The target is a bacterial protein of the MoaD/ThiS family. Its binding site is a largely hydrophobic stretch of beta sheet, bordered by loops and a short helix that bring polar and charged groups to the edges.

Target sequence: MIARYRVRIPSPLRSYTRGHDEVIVTLPELSPDHGPPLRAIIAALDSSFPGIRFRMVDEQGKLRPHIAIFLGPKAVRDLGTPVAPDTDVMIVAALSGGD

Starting minibinder, 71 residues: MKEKEKQRKIKKYRKQIKKVEKKLKKKKDPETIKNVKELIKILKQMLKDFDGYADDDYNALFLLAFAILDM

This is the structural model for those sequences.
């Protein structure tokens, strides 16, 4: 079966999503009780919009400091966090203030 | 008038942040406090670089903040 996730894209990243502020990400459904880890949702997002993952995640697989992600009401930084069915994913990018 | 429109929006969003902060003072749940404080921090940071964000960036974060506070 296919799990579907609504992912909100902040304006600084919309060049990767052709200007869309919200996209649907699909993944194979693993379990009705819990969903895939957040990193899997980000990987699926990058498959649809190549390059966007690197804007959010560094070479060590960690969320970059200027990126925040909300799973429903919860701010999370651990990309291993399971994302329950029907949870909306909100990506937030805070631009660096300067050089 | 782009600068006047920018300052009007900044004032509007500052007022909205104050409304969020006022509602937050009434909350005692630690998880609610933590998540709404993070949203407030992000919103304030976005206002420091106002031109880098669209109205719907602000609107999405305010909708989330008020949704959490109304639980």
């Amino acid at each position: 079966m296919i799990a579907r996730y609504r992912v909100r894209i902040p304006s600084p990243l919309r060049s990767y999503t052709r200007g869309h502020d919200e996209v649907i990400v699909t993944l194979p459904e693993l379990s009705p009780d819990h969903g895939p880890p957040l990193r899997a949702i980000i990987a699926a997002l990058d498959s649809s919009f190549p390059g966007i993952r690197f804007r959010m995640v560094d070479e060590q697989g960690k969320l970059r400091p200027h990126i925040a992600i909300f799973l429903g009401p919860k701010a999370v930084r651990d990309l291993g966090t399971p994302v329950a069915p029907d949870t909306d994913v909100m990506i937030v990018a805070a631009l660096s203030g300067g050089d | 008038m782009k600068e006047k429109e920018k300052q009007r929006k900044i004032k509007k969003y500052r007022k909205q942040i104050k409304k969020v902060e006022k509602k937050l003072k009434k909350k005692k749940d630690p998880e609610t406090i933590k998540n709404v404080k993070e949203l407030i921090k992000i919103l304030k940071q976005m206002l420091k670089d106002f031109d880098g964000y669209a109205d719907d960036d602000y609107n999405a974060l305010f909708l989330l903040a008020f949704a959490i506070l109304d639980m």

All structures and binding outcomes here come from computation, and none has been measured.

The binder's second helix lies against target Phe70 and Val92, and the following loop reaches target Pro12, Ala93 and Leu95. Its third helix runs from target Arg8, Ser11 and Arg14 past Met90 to Pro73. Each step makes substitutions in the parent, the best binder design so far.

What does Gln45Gly/Tyr53Gln/Asp56Tyr do to the starting design? Gln45 grazes target Ala94, and Asp56 forms salt bridges with target Arg8 and Arg14. Tyr53, in the loop, rests on target Pro12 and hydrogen bonds to the backbone of Ala93 and Leu95.

Predicted affinity falls sharply. Tyr56 still reaches both arginines, though without a charge, and Gly45 brushes target Leu95, but Gln53 makes no lasting contact. Losing the loop's aromatic anchor is probably part of the cost.

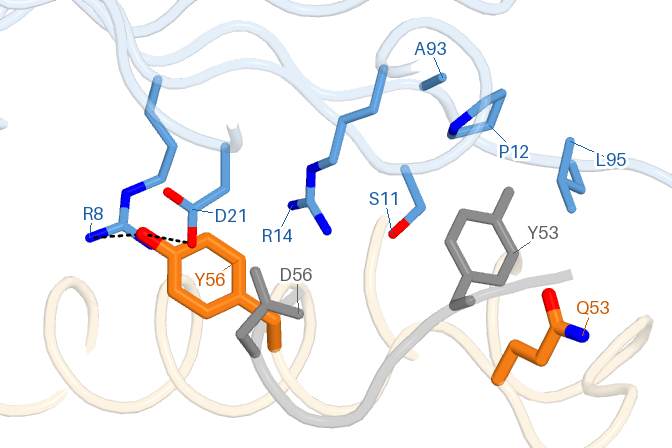
Asp56Tyr and Tyr53Gln, with old side chains in gray, new ones in orange, and target residues including Arg8, Pro12 and Arg14 in blue. In every panel, a dashed line is a polar contact in that particular model; a bond that most other predictions lack is treated as absent in the text.

Can the third helix take Asp57Val/Leu64Asn? Asp57 hydrogen bonds to target Ser11 and pairs with Arg14, while Leu64 lies against target Phe70 and Met90.

The pair is predicted to be highly deleterious, and no reliable complex emerges. Valine cannot make aspartate's polar bonds and asparagine offers less hydrophobic surface than leucine, so either could be responsible.

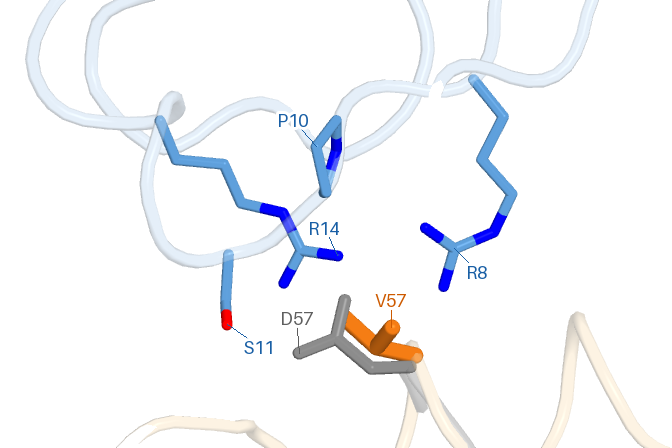
Asp57Val laid onto the parent's pose, near target Ser11 and Arg14.

What follows from Leu39Glu/Leu64Arg? Leu39, in the second helix, shares target Phe70 with Leu64.

This variant is a far poorer predicted binder, with an uncertain placement. Burying a carboxylate against the phenyl ring is a plausible cost, although the arginine's share cannot be separated from it.

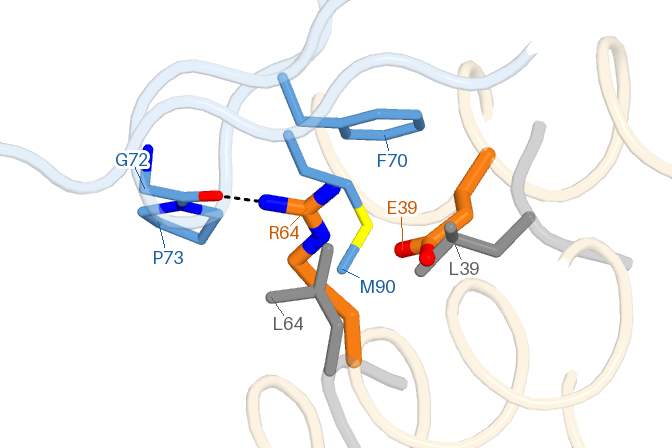
Leu64Arg and Leu39Glu with target Phe70, Pro73 and Met90.

How does Glu38Gln/Leu64Glu fare? Glu38 leans on target Phe70 from the second helix, as Leu64 does from the third.

The step is expected to reduce affinity greatly, and its contacts cannot be assigned with confidence. One possibility is that an acid at position 64 suits neither target Met90 nor the nearby negative charge of target Asp88.

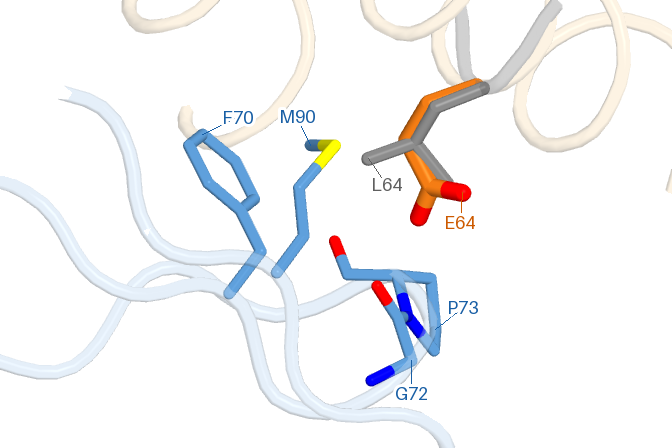
Leu64Glu with target Phe70, Gly72, Pro73 and Met90.

What about Lys23Arg/Thr32Ile? These positions lie in the first and second helices, and neither has a steady partner on the target.

Predicted affinity rises, and this variant becomes the parent. Neither new side chain engages the target, though Tyr53 gains a contact with target Ala94. The contacts do not really explain the improvement.

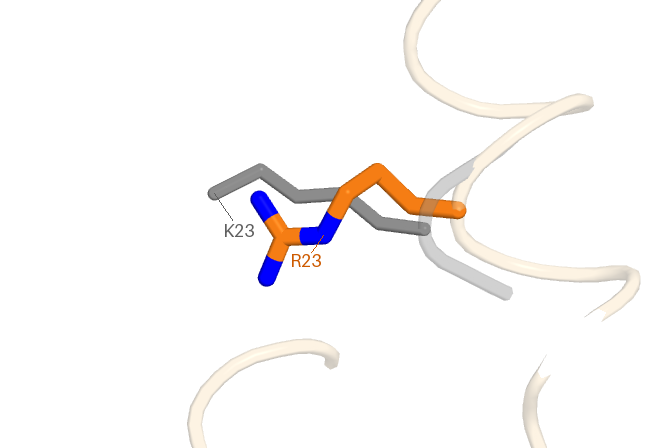
Lys23Arg, with no target residue near enough to be drawn.

How does the new parent respond to Gln45Arg/Asp57Pro? Gln45 only skims target Ala94, while Asp57 holds target Ser11 and Arg14.

The combination is predicted to be severely damaging, leaving the binding mode unresolved. Proline lacks both the carboxylate and a backbone amide hydrogen, so it may disturb the third helix as well as remove polar bonds.

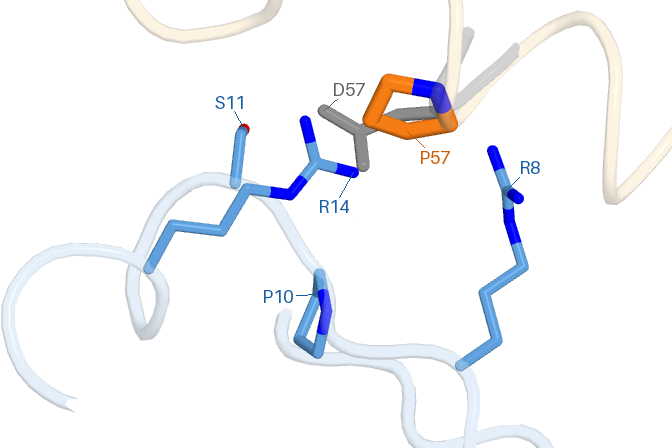
Asp57Pro superposed on the parent's pose, beside target Ser11 and Arg14.

What is the effect of Lys41Arg/Ile42Val/Asp56Thr? In the second helix, Lys41 has no stable contact and Ile42 covers target Phe70 and Val92. Asp56 pairs with target Arg8 and Arg14.

Predicted affinity falls steeply. Val42 touches target Val92 and Ala94 but misses Phe70, Thr56 forms no salt bridges, and Arg41 stays unengaged. Tyr53 and Asp57 also lose some packing. The shorter side chain at 42 may leave the hydrophobic center underfilled.

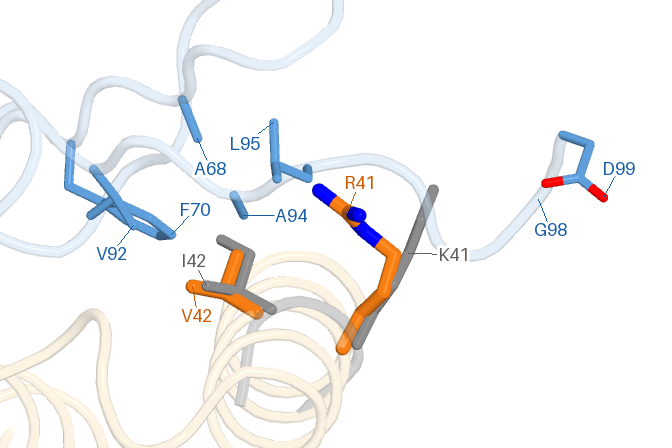
Ile42Val and Lys41Arg with target residues including Phe70, Val92 and Ala94.

Where does Tyr53Glu/Leu64Ala lead? In this parent Tyr53 nestles against target Pro12, Ala93 and Ala94, and Leu64 against target Phe70 and Met90.

It yields a much poorer predicted binder that cannot be placed reliably. Both substitutions remove nonpolar surface, probably loosening two separate parts of the interface at once.

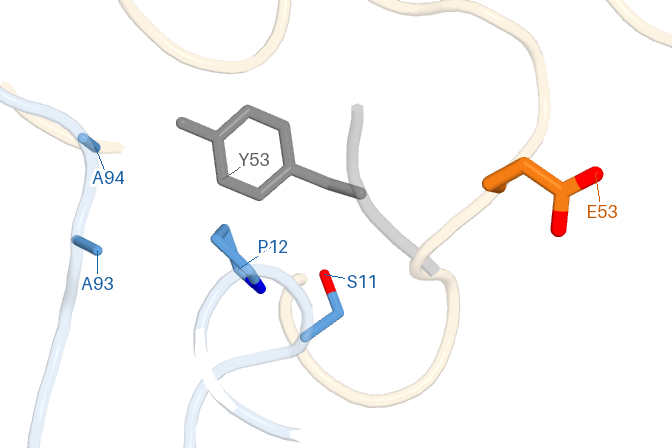
Tyr53Glu laid onto the parent's pose, with target Pro12, Ala93 and Ala94.

What happens with Glu38Leu/Leu64Tyr/Ile68Ser? Glu38 and Leu64 both touch target Phe70, and Ile68, late in the third helix, rests on target Pro73.

Together they are predicted to be strongly deleterious, and the modelled arrangement is doubtful. Tyrosine may crowd its surroundings, or serine may leave the proline uncovered, but the step isolates none of the three.

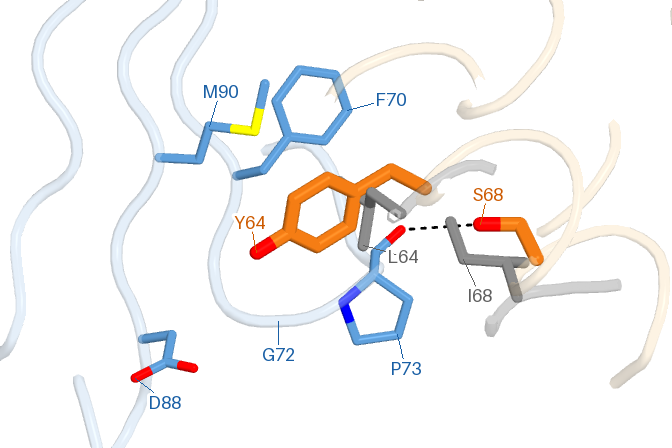
Leu64Tyr and Ile68Ser with target Phe70, Pro73, Asp88 and Met90.

How does Gly52Thr/Ile68Glu compare with the parent? The backbone of Gly52, in the loop, hydrogen bonds to target Ser11, and Ile68 meets target Pro73.

A large fall in predicted affinity follows, with no trustworthy pose. Threonine may restrict a loop shape that glycine allows, and glutamate is likely a poor partner for a nonpolar proline ring.

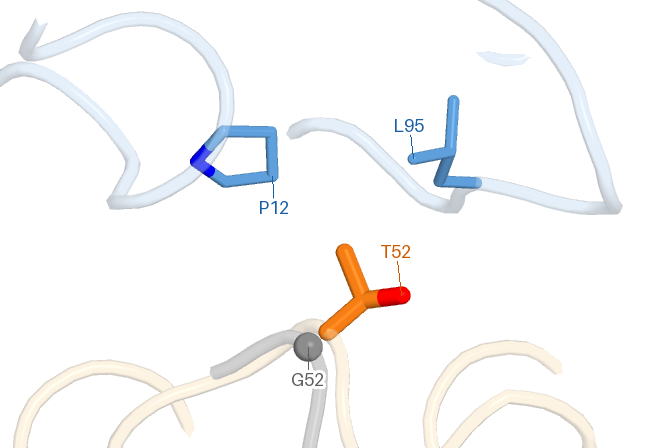
Gly52Thr with target Pro12 and Leu95.

What comes of Glu38Gln/Leu64Met? Both original residues contact target Phe70, and Leu64 also touches target Met90.

This pair is expected to reduce affinity. Gln38 keeps target Phe70 and adds Ala75, whereas Met64 keeps target Met90 but trades Phe70 for Gly72. Methionine may be giving up the ring without gaining a polar bond in return. Since the earlier Glu38Gln/Leu64Glu fares much worse against its own parent, position 64 seems to accept methionine more readily than glutamate.

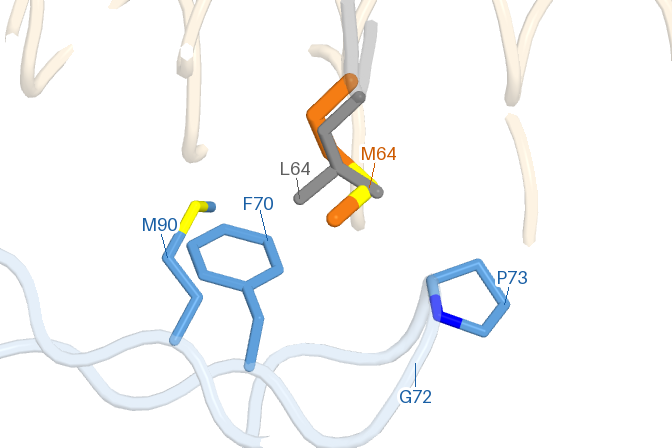
Leu64Met with target Phe70, Gly72, Pro73 and Met90.

Can the binder accommodate Leu39Pro/Leu61Pro? Leu39 lies on target Phe70, and Leu61, in the third helix, on target Val92.

The substitutions are predicted to be very damaging, and no convincing complex forms. Proline interrupts helical hydrogen bonding, so both contact helices are probably distorted.

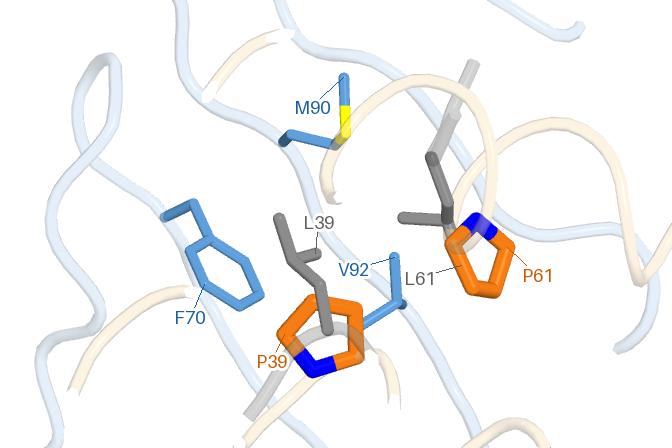
Leu61Pro and Leu39Pro with target Phe70, Met90 and Val92.

What does Leu39Met/Lys41Gly/Ala60Gly bring? Leu39 touches target Phe70, Lys41 has no regular partner, and Ala60, in the third helix, sits against target Arg8.

Predicted affinity falls a long way. Met39 stays on the ring and Gly41 makes no contact, but Gly60 scarcely reaches target Arg8, which also loses its salt bridge to binder Asp56. Two new glycines may destabilize the helices on top of the lost packing.

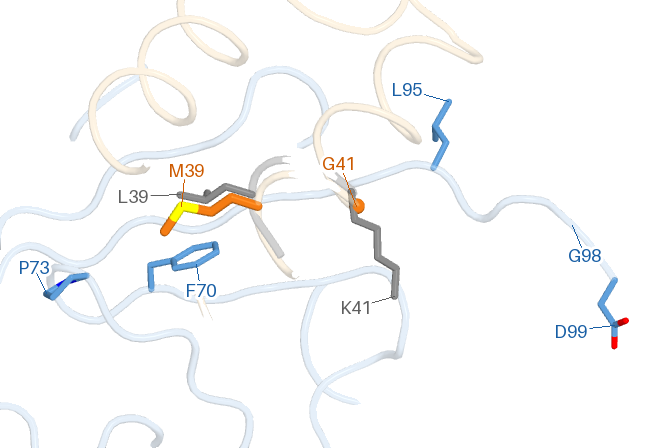
Leu39Met and Lys41Gly with target residues including Phe70, Pro73 and Leu95.

How does the design fare with Asp57Thr/Ala60Val? Asp57 bonds to target Ser11 and Arg14, and Ala60, one turn along, touches target Arg8.

The result is a far poorer predicted binder with no dependable pose. Threonine cannot replace the salt bridge, and branched valine may fit badly where alanine sits.

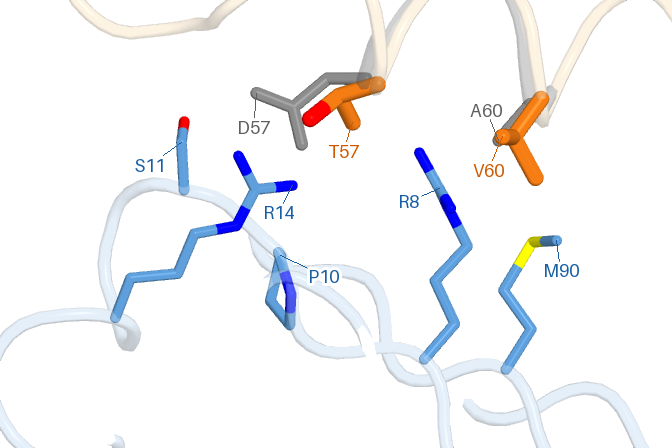
Asp57Thr and Ala60Val overlaid on the parent's pose, near target Arg8, Ser11 and Arg14.

What is the effect of Lys2Ser/Asp56Ser/Leu63Lys? Lys2, near the amino terminus, and Leu63, in the third helix, make no steady contact. Asp56 pairs with target Arg8 and Arg14 and lies close to target Asp21.

The set is predicted to be beneficial and is carried forward. Ser56 hydrogen bonds to target Arg14, Ser2 and Lys63 stay off the interface, and Tyr53 lets go of target Ala94. Relief of repulsion from target Asp21 may outweigh the lost salt bridges, though the other two substitutions could also contribute.

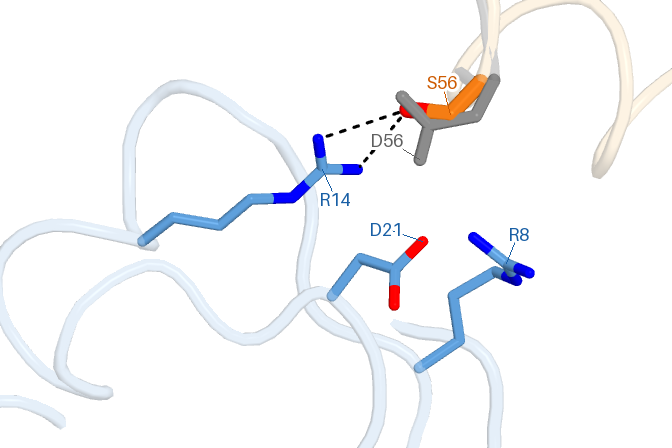
Asp56Ser with target Arg8, Arg14 and Asp21.

What does Leu64Ser/Met71Leu do to this parent? Leu64 spans target Phe70 and Met90, and Met71, at the binder's end, touches target Pro73.

Predicted affinity falls. Leu71 preserves the proline contact, but Ser64 hardly reaches target Met90, so the small side chain at 64 is the likelier cause.

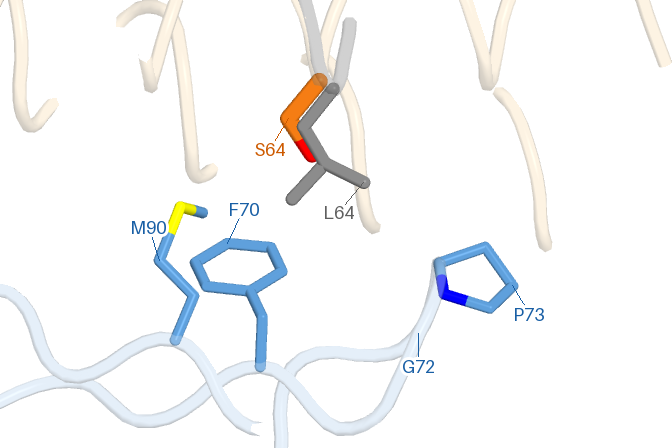
Leu64Ser with target Phe70, Gly72, Pro73 and Met90.

How about Leu39Tyr/Tyr53Phe? Leu39 presses on target Phe70, while Tyr53 covers target Pro12 and bonds to the backbone of Ala93 and Leu95.

The step is expected to reduce affinity markedly, and the binder's position becomes uncertain. Phenylalanine keeps the ring but has no hydroxyl for hydrogen bonding, and tyrosine may be too bulky at 39. Either could account for the loss.

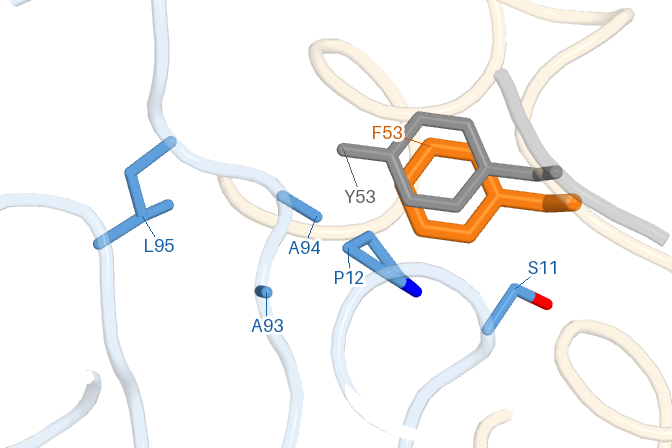
Tyr53Phe with target Pro12, Ala93 and Leu95.

What follows from Glu38Leu/Leu64Lys? Glu38 still lies against target Phe70, and Leu64 against target Phe70 and Met90.

This pair is predicted to be advantageous and gives the new parent. Leu38 offers target Phe70 a nonpolar surface. Lys64 keeps target Met90, hydrogen bonds to the backbone of Gly72 and forms a salt bridge with Asp88. Elsewhere, Leu61 gains target Met90, Ile42 leaves target Phe70, and the loop's backbone bond to target Ser11 passes from Gly52 to Ala54.

Lysine probably suits this boundary because its carbon chain can pack while its charged tip reaches polar partners, but the gain belongs to the pair. Glu38Leu also appears in an earlier, strongly deleterious set, a reminder that a combination's outcome need not apply to each member.

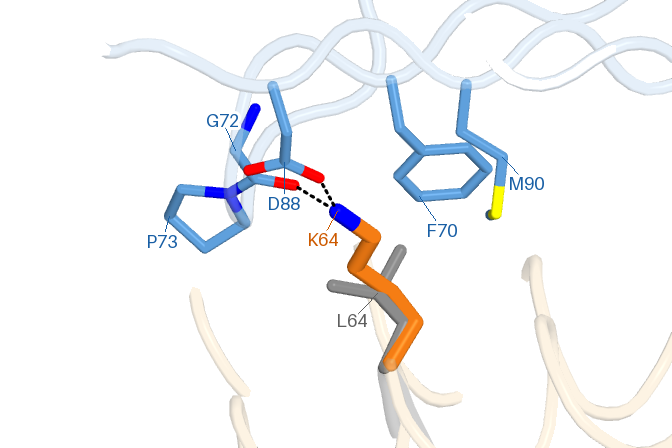
Leu64Lys with target Phe70, Gly72, Asp88 and Met90.

Where does Leu39Tyr/Met71Trp lead? Leu39 rests on target Phe70, and Met71 on target Pro73.

The variant is a much poorer predicted binder. Tyr39 keeps the ring contact and adds a hydrogen bond to the backbone of target Pro73, yet neither Trp71 nor Ile68 holds that proline. The larger side chains may push the end of the third helix away, at a cost the new bond does not repay.

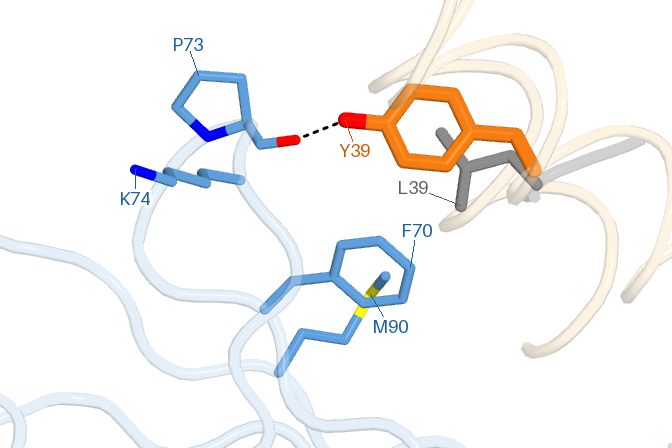
Leu39Tyr with target Phe70, Pro73, Lys74 and Met90.

The best design overall carries Lys2Ser/Lys23Arg/Thr32Ile/Glu38Leu/Asp56Ser/Leu63Lys/Leu64Lys. It is a far better predicted binder than the start, and its interface is modelled with confidence.

Final sequence: MSEKEKQRKIKKYRKQIKKVEKRLKKKKDPEIIKNVKLLIKILKQMLKDFDGYADSDYNALFKKAFAILDM

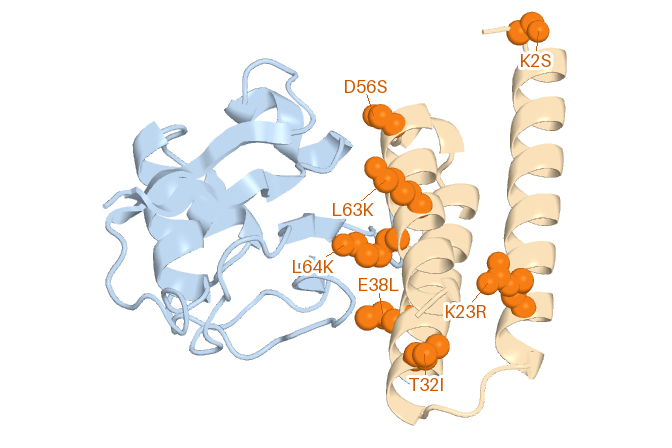
The whole final complex, with the target in pale blue, the binder in pale orange and side chains that differ from the start as orange spheres.

For this target, the predictions favor an aliphatic center, with binder Leu38 and Leu39 on target Phe70, Ile42 on target Val92, and Leu61 on target Met90 and Val92. At one edge, nonpolar Ile68 and Met71 cover target Pro73, while Asn35 bonds to the backbone of target Pro73 and Ala75. Position 64 does best with lysine, tested alongside Leu38, which is long enough to cross target Met90 and reach Gly72 and Asp88.

At the other edge, the favored designs keep Tyr53 for its packing on target Pro12 and its bonds to the backbone of Ala93 and Leu95. They also keep acidic Asp57 for target Ser11 and Arg14, and compact Ala60 against target Arg8. Small, neutral serine appears to suit the mixed charges around position 56, although sets containing threonine or tyrosine there fare badly.

The predictions disfavor combinations that put proline or glycine in the contact helices, replace Tyr53 or Asp57, shorten Ile42, make position 68 polar, or place an acid or an aromatic ring at 39 or 64. Small side chains at 64 also fare poorly. Because every step changes several residues, these preferences are inferences, firmest where different combinations agree.